# Editing a nanobody against a RelE/ParE family toxin

How does a protein grip a surface that is partly oily and partly charged? The target here, a type II toxin-antitoxin system RelE/ParE family toxin, presents helices on which isoleucines and a tryptophan sit among aspartates and a lysine, with loops alongside. Covering nonpolar side chains is generally favorable, but pulling water away from a charge or a backbone amide is costly unless something takes its place.

The target sequence, which may be one domain of the toxin, is: MEVFRMTIKDDIKAINKDIFEAKNWEQMVQRTKYWVVKLKNIYPDYNFKTYFKPLRDRNIIFIDYKVKGVY

The starting nanobody is: EVQLVESGGGLVQAGESLRLSCAASGSILDITMQGWYRQPPGKQREGVAAIRILGRTKYAESVKGRFAISKANAKNTVYLQMNSLRPEDTAVYYCKVEMSRSSYWGQGTQVTVSS

This is the structural model for those sequences.
């Protein structure tokens, strides 16, 4: 049994929760910048984009990913 | 090059505790996962516990509630606290470190639990 298999999907979900839980906009931006750098190191074969989304109560940022082209 | 040094194994009685340590040294970049695996006598290596980014942990069902994984980032060291040990926990315990482009295993430390 593969107990410790984790995917980019699992990591992105946890990271977006961490970003979402920021206490204010400044912290949210700081966490997003930090995680984009870390994700590029962890997953060099992926591209990451940040998205801004206005919600009723506040604005949020989240990260999404796309596999780089295969050559 | 990364070297992993395990310590803390030994012979104990059922119900006792042990704490395993795994110290990482060398060219350490962007650790993605640190974990413990074990190989019981005559069986295949199996996962025991892992810790990943944001401190997320996973445990094998057989050790939940008894074992706890933790880490000291300043020391590049990961720990496995093993409580309420049972004879079926007898195995060689290996630490593993995964980085973005490589993974490393320790040499293993024997844990023997007698009844």
């Amino acid at each position: 049994m593969e107990v410790f298999r984790m995917t980019i999907k699992d990591d992105i979900k946890a990271i977006n929760k961490d970003i979402f839980e920021a206490k204010n906009w400044e912290q949210m931006v700081q966490r997003t910048k930090y995680w984009v750098v870390k994700l590029k190191n962890i997953y060099p074969d992926y591209n990451f984009k940040t998205y801004f989304k206005p919600l009723r109560d506040r604005n949020i940022i989240f990260i999404d990913y796309k596999v780089k082209g295969v050559y | 090059e990364v070297q992993l040094v395990e310590s803390g194994g030994g012979l104990v009685q059922a119900g006792e505790s042990l704490r395993l340590s795994c110290a990482a040294s060398g060219s350490i970049l962007d650790i993605t996962m640190q974990g413990w695996y074990r190989q019981p006598p005559g069986k295949q290596r199996e996962g025991v516990a892992a810790i990943r980014i944001l401190g997320r942990t996973k445990y094998a069902e057989s050790v939940k509630g008894r074992f706890a994984i933790s880490k000291a980032n300043a020391k590049n060291t990961v720990y496995l606290q093993m409580n309420s040990l049972r004879p079926e926990d007898t195995a060689v315990y290996y630490c593993k470190v995964e980085m973005s482009r490589s993974s490393y295993w320790g040499q293993g430390t024997q844990v023997t639990v007698s009844s």

Nanobody residues are numbered sequentially along the chain, not by an antibody scheme. All structures and binding effects described here are computed predictions, not measurements. Each variant is compared with the baseline, the best design up to that point.

## M99A

What happens when Met99, in the nanobody's CDR3 loop, shrinks to alanine? The starting design has no reliably placed complex, so the methionine's contacts are unknown.

The variant ranks about the same and is not kept. Ala99 makes no consistent contact with the toxin, which suggests that this side chain matters little here.

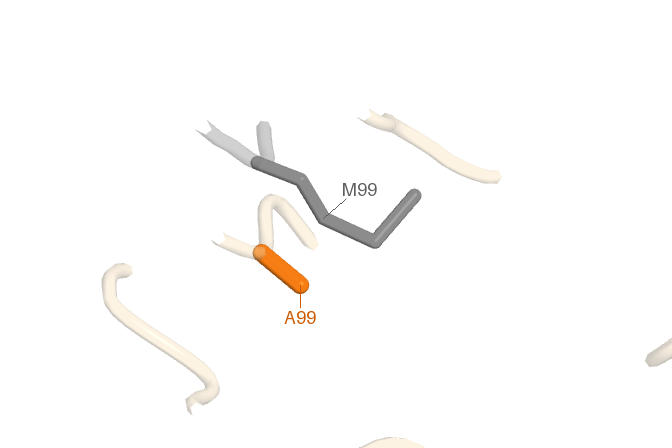
M99A is shown with the old side chain in gray and the new one in orange; target residues, blue in these close-ups, are too distant to be drawn. Dashes in these pictures mark polar contacts in a single prediction; the text counts only contacts that most of the models share.

## R56F + R101L

Would nonpolar side chains serve better than the nanobody's Arg56 in CDR2 and Arg101 in CDR3? Neither arginine can be assigned a partner in the starting design.

The pair ranks lower and is dropped. Its position on the toxin is also uncertain, so contacts offer no explanation, and neither edit can be blamed alone.

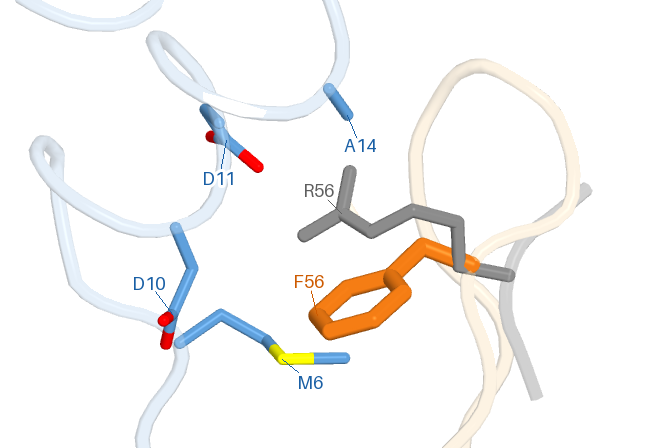
R56F is shown with target residues Met6, Asp10, Asp11 and Ala14.

## R52L + R101M

What about exchanging CDR2's Arg52 for leucine and Arg101 for methionine? Again, the original contacts are unknown.

Predicted affinity decreases, and the starting design remains the baseline. This variant also removes two positive charges, but without a dependable model of the complex, the cause stays open.

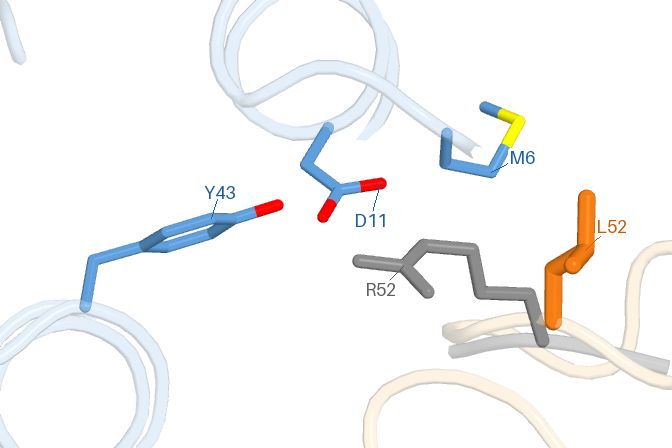
R52L is shown with target residues Met6, Asp11 and Tyr43.

## T32K

How does a long, charged lysine compare with the short Thr32 in CDR1? The threonine's partners, if any, are unresolved.

This variant ranks higher and becomes the baseline. Lys32 lies against the toxin's Ile42 and Tyr43, where a helix gives way to a loop. Lysine carries its charge at the end of a hydrocarbon stalk, and that stalk probably reaches nonpolar surface that threonine cannot.

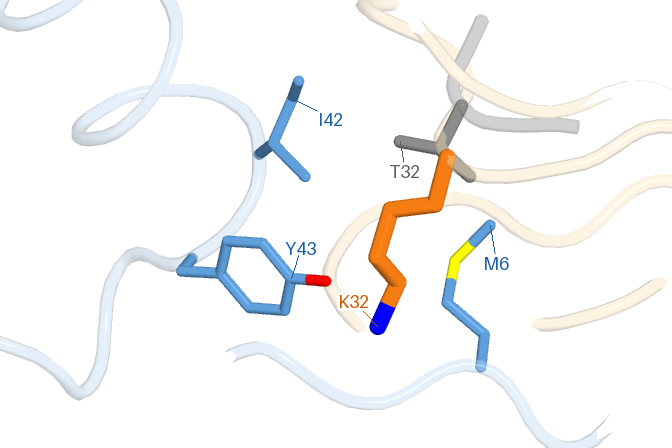
T32K is shown with target residues Met6, Ile42 and Tyr43.

## L54K

Does lysine suit position 54 in CDR2? The leucine there nestles against the toxin's Ala14, Ile15, Asp18 and Trp35.

Predicted affinity decreases sharply, so Leu54 stays. With lysine, the nanobody no longer has a clear placement on the toxin. Asp18 might look like a partner, but the patch is mostly nonpolar, and burying a charge there probably costs more than an ion pair could repay.

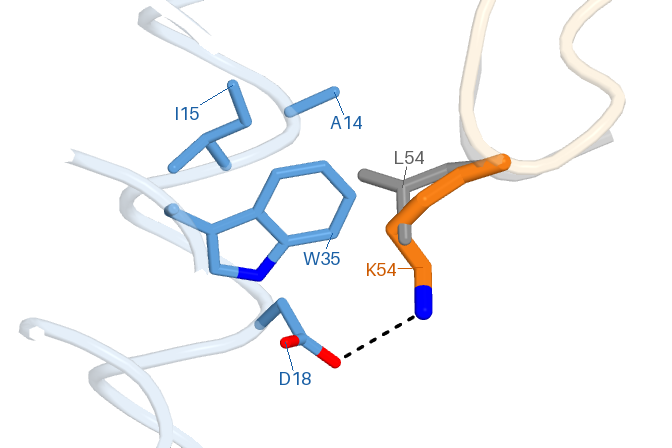
L54K is shown with target residues Ala14, Ile15, Asp18 and Trp35.

## K58E

What does reversing the charge of CDR2's Lys58 do? In the baseline it touches only Phe4, on the toxin's N-terminal loop.

The variant ranks far higher, and Glu58 joins Lys32 in the baseline. The glutamate keeps the Phe4 contact, extends to Arg5 and Met6, and hydrogen bonds to the backbone of both. A carboxylate can accept hydrogen bonds from exposed backbone NH groups, which lysine cannot do. This likely anchors the loop, although no salt bridge to Arg5 appears.

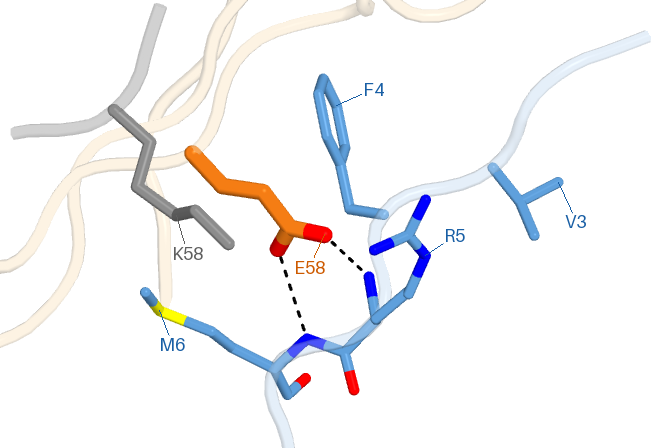
K58E is shown with target residues Val3, Phe4, Arg5 and Met6.

## L29F + L54P

How does the nanobody respond to phenylalanine at CDR1 position 29 together with proline at 54? Leu29 has no lasting contact with the toxin, while Leu54 covers Ala14, Ile15, Asp18 and Trp35.

The combination ranks lower and is set aside. Phe29 only grazes the toxin's Lys38 and Asn41, and Pro54 keeps the nonpolar partners but misses Asp18. The nanobody's Ile53 shifts from Ile15 to Trp35 and Ile42, and Glu58 loses its hold on Arg5. CDR2 seems to sit differently, though this variant cannot separate the two edits.

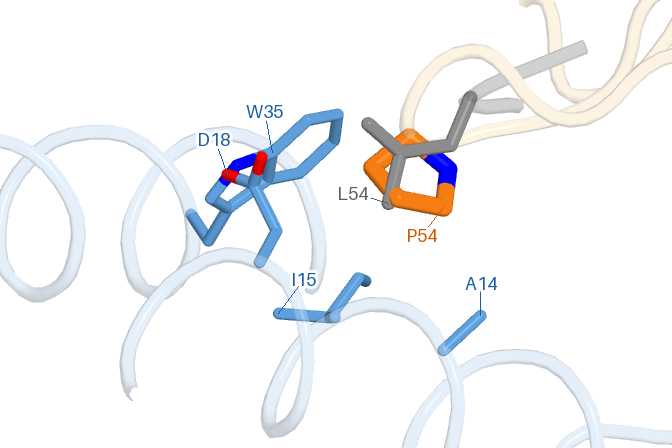
L54P is shown with target residues Ala14, Ile15, Asp18 and Trp35.

## L54P

What does proline do alone, replacing Leu54 on that same helical patch?

Predicted affinity decreases here too, and the baseline holds. Pro54 again misses Asp18, and Ile53 makes the same shift. The nanobody's Arg52 gains packing against Asp11, but Arg56 leaves Ala14 and Glu58 loses its hydrogen bond to the Arg5 backbone. Proline is nonpolar, yet its short ring constrains the main chain, which probably displaces the neighboring residues.

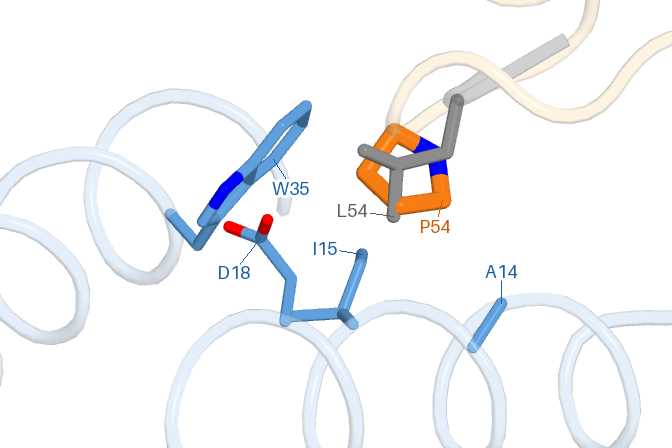
L54P is shown with target residues Ala14, Ile15, Asp18 and Trp35.

## Y59H

Can histidine stand in for Tyr59, a CDR2 residue that just brushes the toxin's Glu2?

The ranking is essentially unchanged, and tyrosine stays. His59 has no persistent target contact, so the faint touch on Glu2 appears to be worth little.

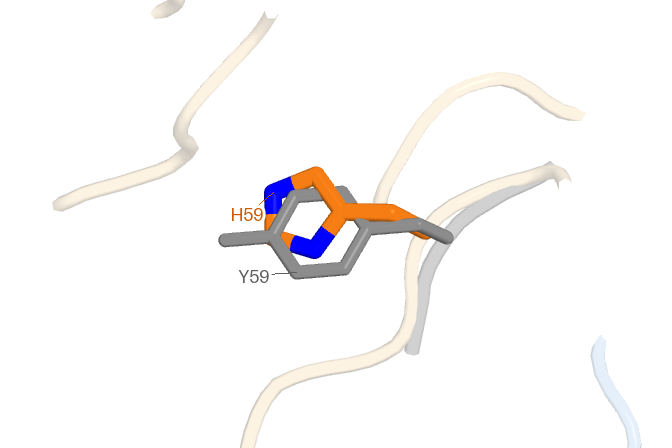
Y59H is shown with no target residue near enough to be drawn.

## R56T

What follows from shortening the nanobody's Arg56, which rests on the toxin's Met6 and Ala14, to threonine?

Predicted affinity holds about level, and the edit is not adopted. Thr56 keeps only Met6. Elsewhere in the nanobody, Arg52 picks up Thr7, Ile53 trades Ile15 for Ile42, and Leu54 loses Asp18. These changes may offset each other, or the lost contacts may simply be minor.

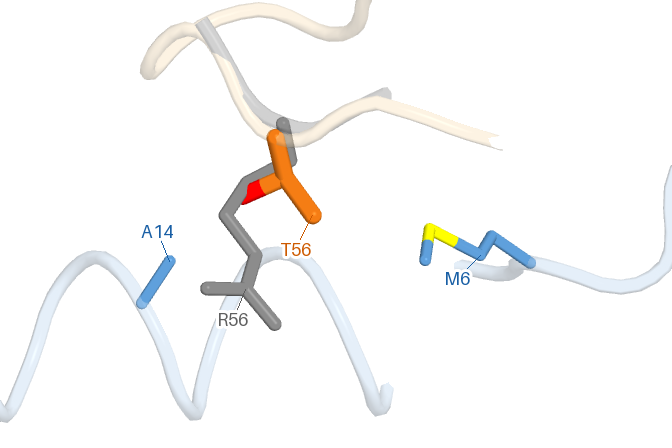
R56T is shown with target residues Met6 and Ala14.

## E58N

Can a neutral amide take over from Glu58? The glutamate lies along the toxin's Phe4, Arg5 and Met6 and hydrogen bonds to the backbone of the latter two.

The variant ranks far lower, leaving Glu58 in place. Asn58 touches only Phe4, as lysine did. The nanobody's Arg52 also loses its salt bridge to Asp11 and its hydrogen bonds to Tyr43 and the Met6 backbone. Asparagine can accept hydrogen bonds, but it is shorter and uncharged, so glutamate's reach, its charge or both seem necessary.

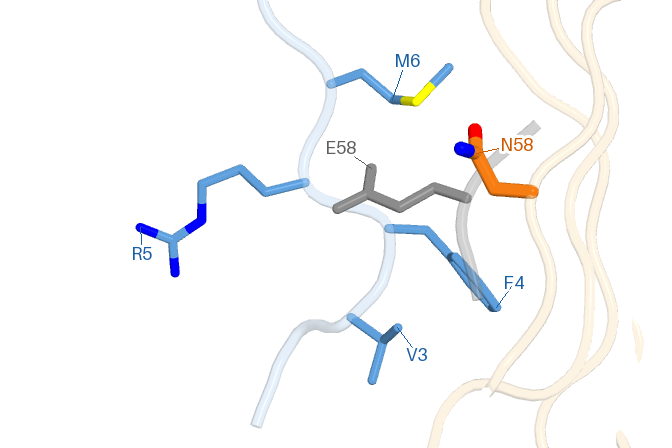
E58N is shown with target residues Val3, Phe4, Arg5 and Met6.

## R52Y

What if the nanobody's Arg52 becomes tyrosine? The arginine sits against the toxin's Met6, forms a salt bridge with Asp11, and hydrogen bonds to Tyr43 and the Met6 backbone.

The two designs rank about equally, and arginine is retained. Tyr52 keeps the packing on Met6 but none of the polar bonds, while Arg56 gains contact with Asp11. Those bonds may do little more than repay the cost of stripping water from arginine. Their loss alone is therefore unlikely to explain the E58N result.

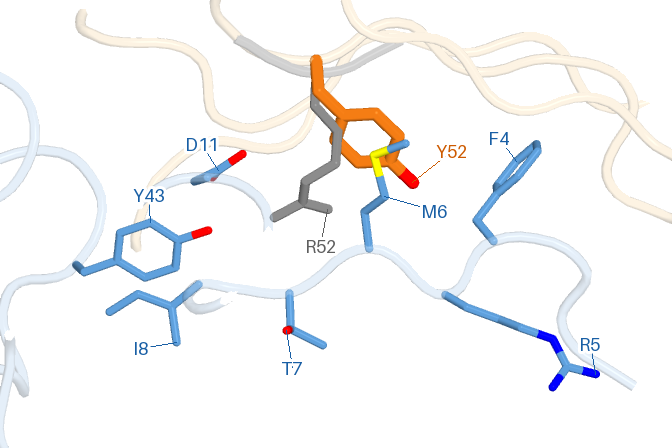
R52Y is shown with target residues Phe4, Arg5, Met6, Thr7, Ile8, Asp11 and Tyr43.

## D30Y + Y59R

How do tyrosine at CDR1 position 30 and arginine at 59 fare together? Asp30 forms a salt bridge with the toxin's Lys38 and touches Asn41 and Ile42, while Tyr59 skims Glu2.

Predicted affinity increases, and both edits enter the baseline. Tyr30 lies against Lys38 and Asn41, whereas Arg59 finds no stable partner. A ring covering the lysine's hydrocarbon stalk is a plausible source of the gain, but this comparison cannot divide the credit.

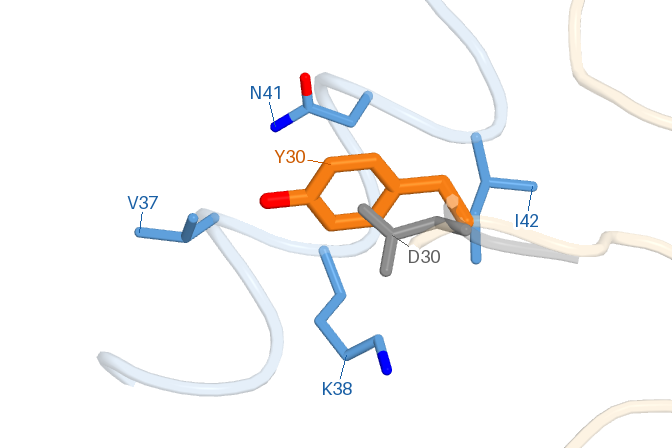
D30Y is shown with target residues Val37, Lys38, Asn41 and Ile42.

## L54P with Tyr30 and Arg59

How does proline at 54 behave in the updated baseline? Leu54 still contacts the toxin's Ala14, Ile15, Asp18 and Trp35.

This time the variant ranks far lower, and leucine remains. The earlier pattern returns: Pro54 misses Asp18, Ile53 and Arg56 shift, and Glu58 loses its bond to the Arg5 backbone. A distorted CDR2 is again the likely cause, though the contacts do not explain the larger penalty.

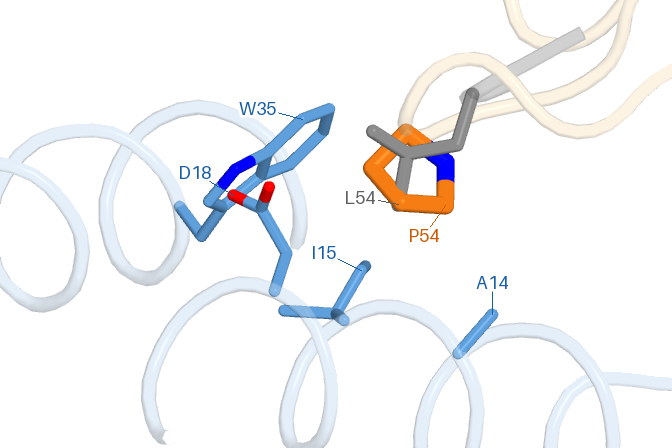
L54P is shown with target residues Ala14, Ile15, Asp18 and Trp35.

## L29F + S100A

What comes of enlarging Leu29 while removing the hydroxyl of Ser100 in CDR3? The leucine now lightly touches the toxin's Lys38, and the serine sits against Ile42 and Pro44.

Predicted affinity decreases, so neither edit is kept. Phe29 has no regular target contact, and Ala100 keeps both of serine's partners. Such small differences do not account for the drop or show which edit causes it.

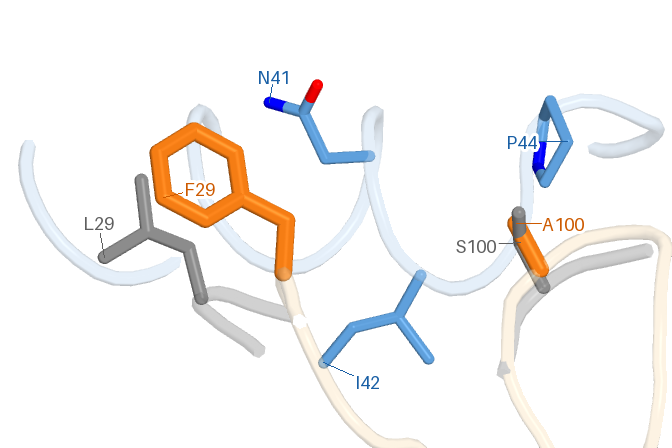
S100A and L29F are shown with target residues Asn41, Ile42 and Pro44.

## Y30D

What happens if the nanobody's Tyr30, lying on the toxin's Lys38 and Asn41, reverts to aspartate while Arg59 stays?

The reversion ranks lower, and Tyr30 is kept. Asp30 restores the Lys38 salt bridge and the Ile42 contact and hydrogen bonds to Asn41, yet these do not make up for the ring. Exposed polar bonds compete with water, so aromatic packing may be worth more here. This variant isolates a predicted benefit of Tyr30, while the contribution of Arg59 remains unclear.

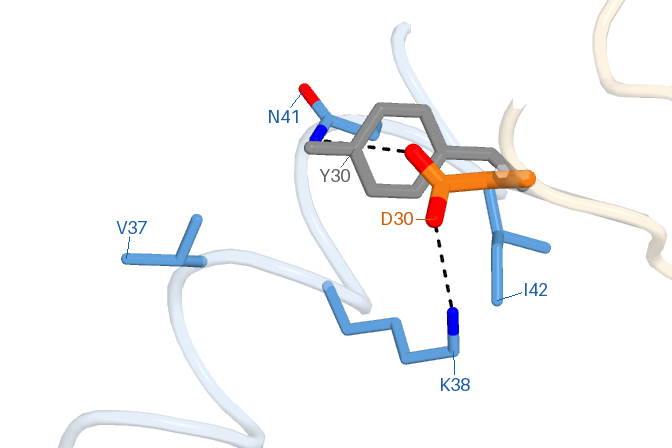
Y30D is shown with target residues Val37, Lys38, Asn41 and Ile42.

## D30Y + T32K + K58E + Y59R

The best design overall carries these four edits. It ranks far higher than the starting nanobody, and its interface is predicted with moderate confidence.

Its sequence is: EVQLVESGGGLVQAGESLRLSCAASGSILYIKMQGWYRQPPGKQREGVAAIRILGRTERAESVKGRFAISKANAKNTVYLQMNSLRPEDTAVYYCKVEMSRSSYWGQGTQVTVSS

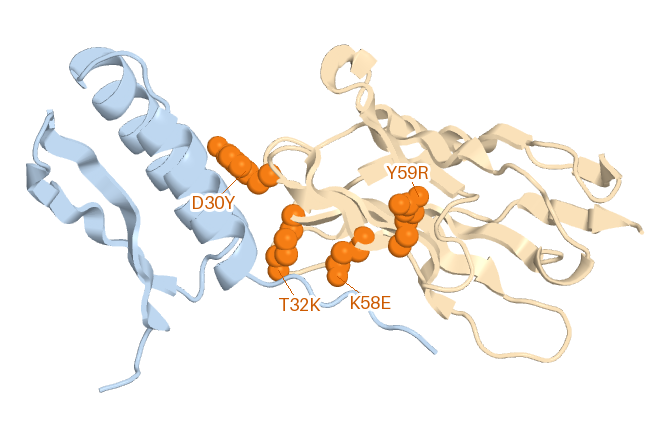
The final complex is shown with the target in pale blue, the nanobody in pale orange and the side chains that differ from the start as orange spheres.

## What this toxin wants from a binder

The predictions depend most strongly on two CDR2 positions. They favor glutamate at 58, bonded to the backbone of the toxin's Arg5 and Met6, and leucine at 54, filling the patch around Ala14, Ile15 and Trp35. In CDR1 they favor side chains with surface to pack: tyrosine at 30 against Lys38 and Asn41, and lysine at 32 against Ile42 and Tyr43.

Other nanobody residues complete the modelled interface. Tyr37 and Ala50 meet the toxin's Phe4, Ile53 touches Asp11 and Ile15, and Arg52 and Arg56 pair with Asp11. Ser100 rests on Ile42 and Pro44, and Arg101 pairs with Asp45. Tyrosine at 52, threonine at 56 and histidine at 59 each appear tolerated.

The predictions argue against lysine or proline at 54, lysine or asparagine at 58, and aspartate at 30. Phenylalanine at 29 and nonpolar replacements for Arg101 appear only in lower-ranking pairs, so the case against them is weaker. On this surface, the predictions favor well-fitted packing and a carboxylate on the loop backbone, and a salt bridge alone is no assurance of a gain.